# Antibody Fv variants against a bacterial DUF559 domain-containing protein

A phenylalanine on a helix, flanked by arginines, marks this site on a bacterial DUF559 domain-containing protein. The binder is an antibody Fv. All structures and binding effects described here are computed, and none is measured.

Target sequence: MRDLHSRRLVPRARELRGAMTPAERRLWFDLLRSHPVRFRRQVPLLGFILDFYAPSARVCVEVDGASHDSPDAVAYDAERSRGLAGAGIRVLRVRNVEVMRNLPGVAALIESSLRE

Starting design: VH: EVQLVQSGAEVKKPGSSVKVSCKASGGTFIDRYLSWVRQAPGQGLEWMGGIDPGDGETNYAQKFQGRVTITADESTSTAYMELSSLRSEDTAVYYCARAGFITEDQKFSWGQGTLVTVSS VL: NFMLTQPHSVSESPGKTVTISCTRSSGDIEDLYVYWYQQRPGSAPTTVIYRNTNRQSGVPDRFSGSIDSSSNSASLTISGLKTEDEADYYCQSTDHDLEAEVFGGGTKLTVL

Binder residues carry H: for the heavy chain or L: for the light chain, and target residues have no prefix. Numbering is sequential along each chain.

1. H:D31→W and L:D97→W replace a CDR-H1 aspartate that grazes H35 and P36 and a CDR-L3 aspartate salt-bridged to R25. Under these mutations, predicted affinity moves upward, and both are carried forward. H:W31 rests against P36 and R38, L:W97 lies along R25, and H:F101 gains contact with E111. The rings may bury more surface, though this variant cannot separate their contributions.

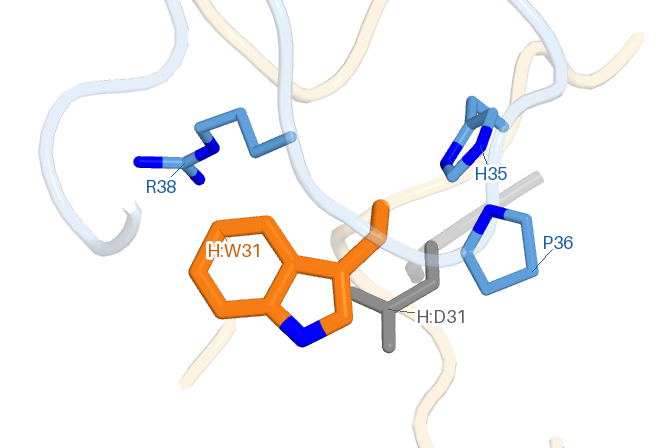
H:D31→W beside H35, P36 and R38, with the old side chain gray, the new one orange and target residues blue. Throughout, dashed lines are the polar contacts of just the one model drawn; the text goes by what most predictions agree on, which may be fewer bonds.

2. L:E99→D shortens a CDR-L3 glutamate that forms salt bridges with R25 and R41 and lies against F29. Following this mutation, the complex is predicted to be far less stable than with the best design so far. No reliable pose emerges. The charge is unchanged, so glutamate's extra reach probably matters.

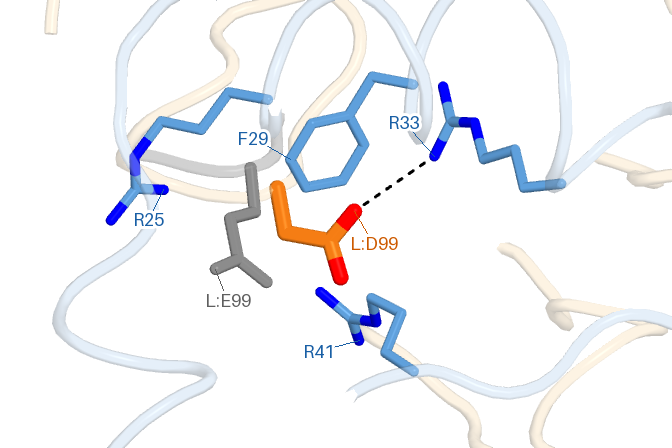
L:E99→D with target residues R25, F29, R33 and R41.

3. H:R32→Q replaces a CDR-H1 arginine that touches S34 and hydrogen-bonds to its backbone. The change badly hurts predicted binding. The variant cannot be placed on the target with confidence. Glutamine can donate hydrogen bonds, but may lack the length or charge needed here.

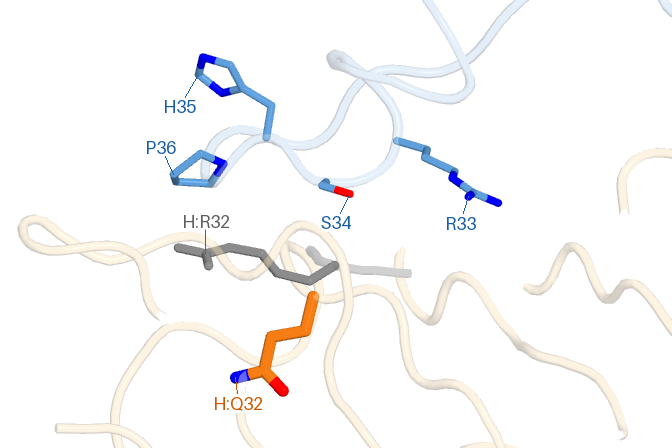
H:R32→Q, laid onto the earlier design's pose, with R33, S34, H35 and P36.

4. H:R32→M puts methionine in place of the same arginine beside S34. Under this mutation, modelled affinity moves sharply downward. Again the binding geometry is uncertain. A long nonpolar chain is apparently insufficient, which together with the glutamine result suggests a need for the guanidinium group.

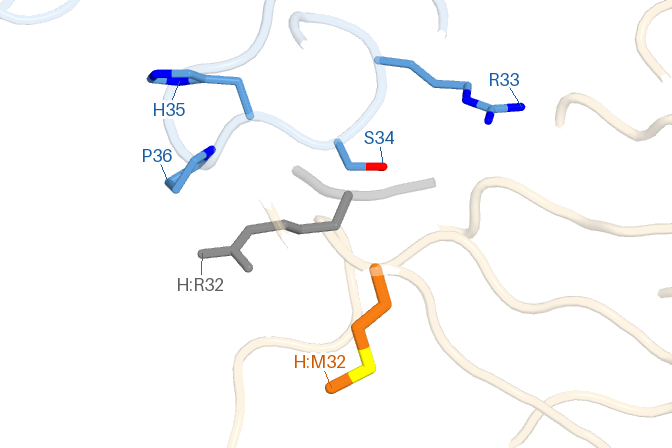
H:R32→M with target residues R33, S34, H35 and P36.

5. L:W97→D returns the tryptophan lying along R25 to aspartate. Following this mutation, the modelled complex is less stable. The aspartate only brushes R25, and H:F101 loses E111, although H:E57 gains a salt bridge with R41. This isolates a benefit from L:W97. A short acid may pay more to shed water here than it recovers from the nearby arginine.

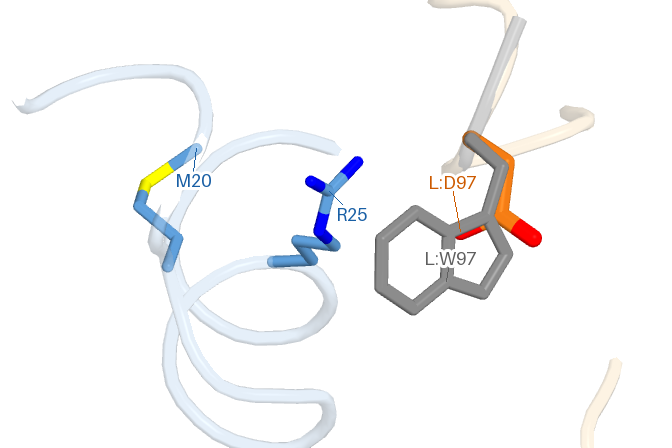
L:W97→D with target residues M20 and R25.

6. L:E99→I puts a branched hydrocarbon where glutamate meets F29 and pairs with R25 and R41. The change greatly hurts computed binding. There is no dependable pose to inspect. Isoleucine might suit F29, but it cannot form either salt bridge, so the position seems to need both charge and length.

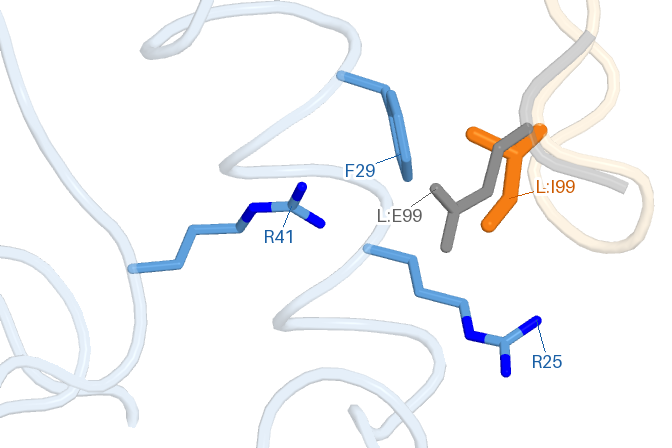
L:E99→I with target residues R25, F29 and R41.

7. L:T94→I alters a CDR-L3 threonine that sits against F29. Under this mutation, predicted affinity rises, and it joins the best design so far. L:I94 keeps the F29 contact, while H:W31 loses P36 and L:Y33 loses R26. Isoleucine retains threonine's branching without the hydroxyl, probably giving the phenyl ring a better nonpolar partner.

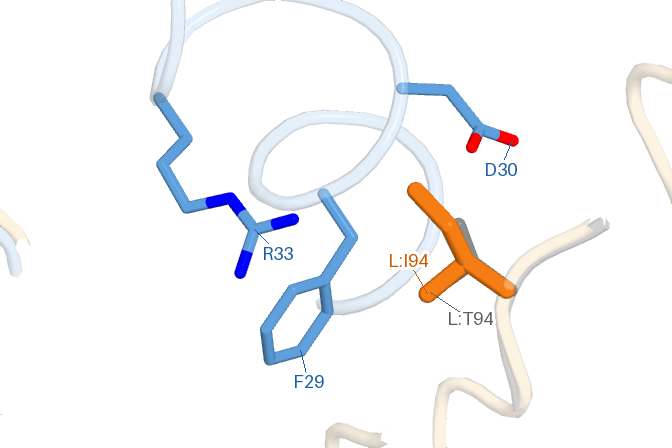
L:T94→I with target residues F29, D30 and R33.

8. H:F101→G removes a CDR-H3 ring that contacts L31, H35 and P36. Alongside it, L:H96→Y replaces a CDR-L3 histidine nestled against R25, R26 and F29, with hydrogen bonds to R25 and D30. Following these mutations, the complex is predicted to be less stable. L:Y96 keeps those contacts and also presses on D30, whereas H:G101 merely grazes S34. Elsewhere, H:Q106 meets P36, L:Y33 regains R26 and L:Y35 hydrogen-bonds to D30. The missing phenyl ring is a plausible cause, but neither mutation is tested alone.

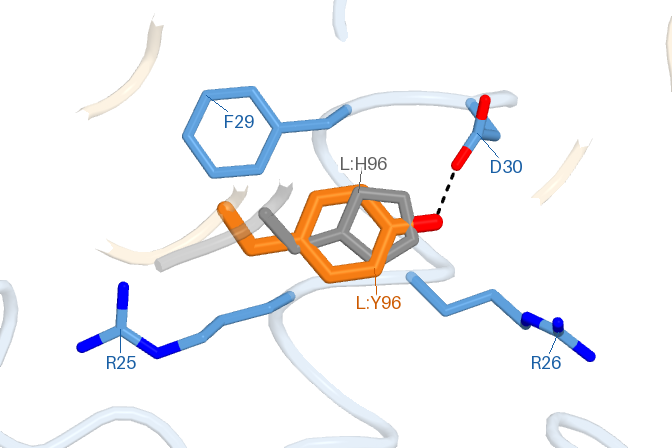
L:H96→Y with target residues R25, R26, F29 and D30.

9. H:Y33→D exchanges a CDR-H1 tyrosine lying against R33 for an acid. The change severely hurts predicted binding. Yet H:D33 forms a salt bridge with R33 and touches S34. The ion pair apparently cannot replace a broad aromatic surface against the arginine.

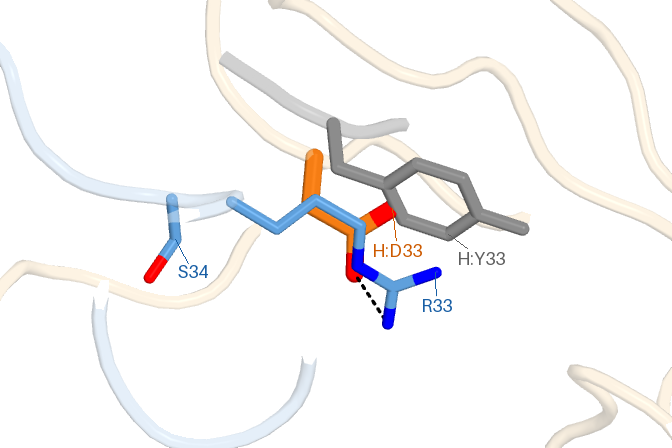
H:Y33→D with target residues R33 and S34.

10. H:D55→L in CDR-H2 and L:L32→H in CDR-L1 alter residues in marginal contact with R40 and R26, respectively. Under this pair, computed affinity moves downward. H:L55 settles against R40, while L:H32 only skims R26 and D30. Losing an acid near an arginine-rich loop may be costly, but the contacts give no clear explanation.

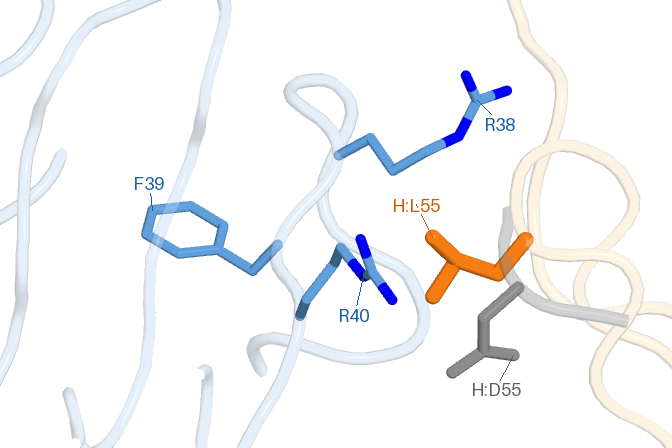
H:D55→L with target residues R38, F39 and R40.

11. H:I30→S shrinks a CDR-H1 isoleucine that rests on P36. Following this mutation, the modelled complex is about equally stable, and isoleucine stays. Serine scarcely reaches P36, while H:T103 picks up E111. The isoleucine contact seems either minor or readily offset.

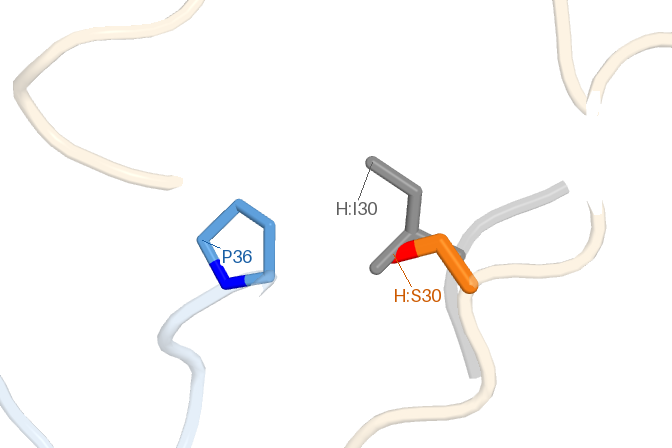
H:I30→S with target residue P36.

12. H:Y33→R replaces the tyrosine against R33, and H:N59→E replaces a CDR-H2 asparagine that hardly reaches the same arginine. The double change strongly hurts predicted binding. H:E59 forms a salt bridge with R33, but H:R33 brings its own positive charge up against that residue. Repulsion and loss of the ring are likely causes, although the glutamate's share is unknown.

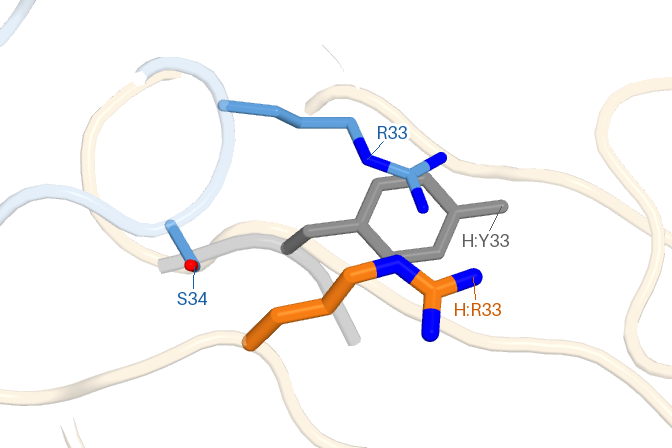
H:Y33→R with target residues R33 and S34.

13. H:A99→L enlarges a CDR-H3 alanine in faint contact with S34. Under this mutation, predicted affinity moves upward, and leucine is carried forward. It makes no consistent contact with the target, so contacts do not explain the gain. It may help support the loop from within the antibody.

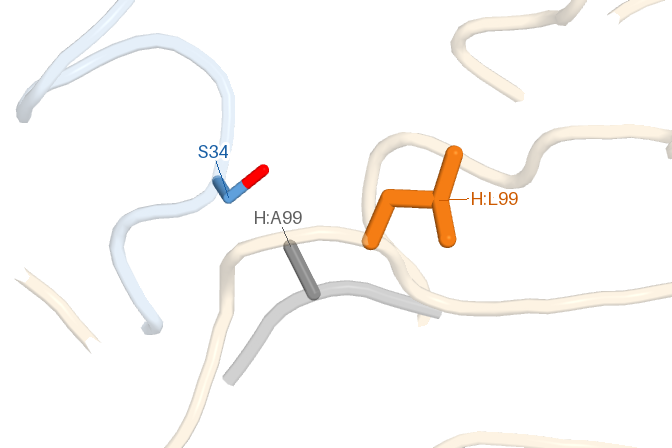
H:A99→L with target residue S34.

14. L:W97→Q replaces the tryptophan, which now covers P22 and R25. The change is roughly neutral for predicted binding, and the best design so far keeps tryptophan. Glutamine only brushes R25, while H:R32 gains a hydrogen bond to the V37 backbone. Set beside variant 5, this suggests that avoiding aspartate matters more than having a large ring, though the two backgrounds differ.

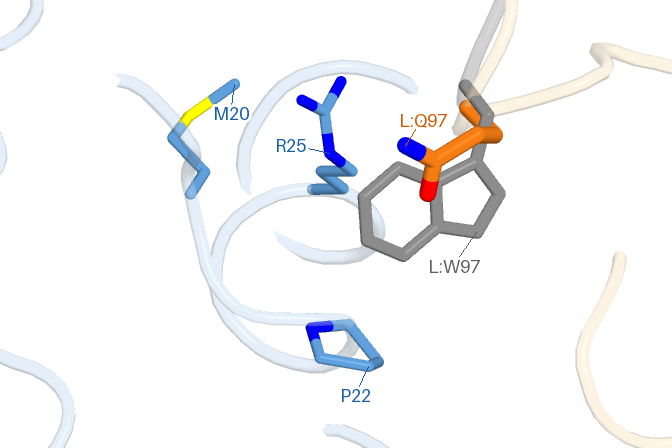
L:W97→Q with target residues M20, P22 and R25.

The best design overall is variant 13, which carries H:D31→W, H:A99→L, L:T94→I and L:D97→W. It is predicted to bind far better than the start, and its interface is modelled with confidence.

Final design: VH: EVQLVQSGAEVKKPGSSVKVSCKASGGTFIWRYLSWVRQAPGQGLEWMGGIDPGDGETNYAQKFQGRVTITADESTSTAYMELSSLRSEDTAVYYCARLGFITEDQKFSWGQGTLVTVSS VL: NFMLTQPHSVSESPGKTVTISCTRSSGDIEDLYVYWYQQRPGSAPTTVIYRNTNRQSGVPDRFSGSIDSSSNSASLTISGLKTEDEADYYCQSIDHWLEAEVFGGGTKLTVL

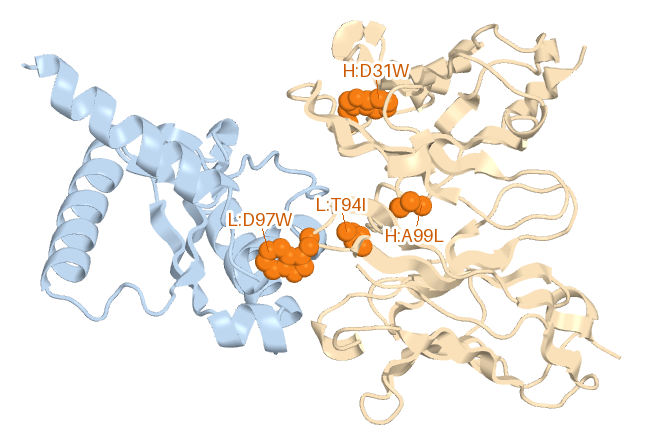
The whole final complex, with the target pale blue, the binder pale orange and side chains that differ from the start as orange spheres.

Around F29, the predictions favor nonpolar isoleucine at L:94 and a full-length glutamate at L:99 that reaches both R25 and R41. L:H96 lies against the same helix and hydrogen-bonds to D30, while L:97 accepts tryptophan or glutamine.

From R33 to P36, they favor arginine at H:32 for bonding to the target backbone, tyrosine at H:33, and probably phenylalanine at H:101. Leucine is preferred to alanine at H:99, H:30 tolerates serine, and the separate value of H:W31 is unresolved. Further acids meet the target's arginines in the final model: H:D52 and H:D55 pair with R38, H:E57 with R41, and L:E101 with R33.

The predictions disfavor shortening L:E99 or making it nonpolar, trading H:R32 for glutamine or methionine, and putting a charge at H:33 or aspartate at L:97. Even on this arginine-rich surface, an acid appears to help only where its position and reach fit.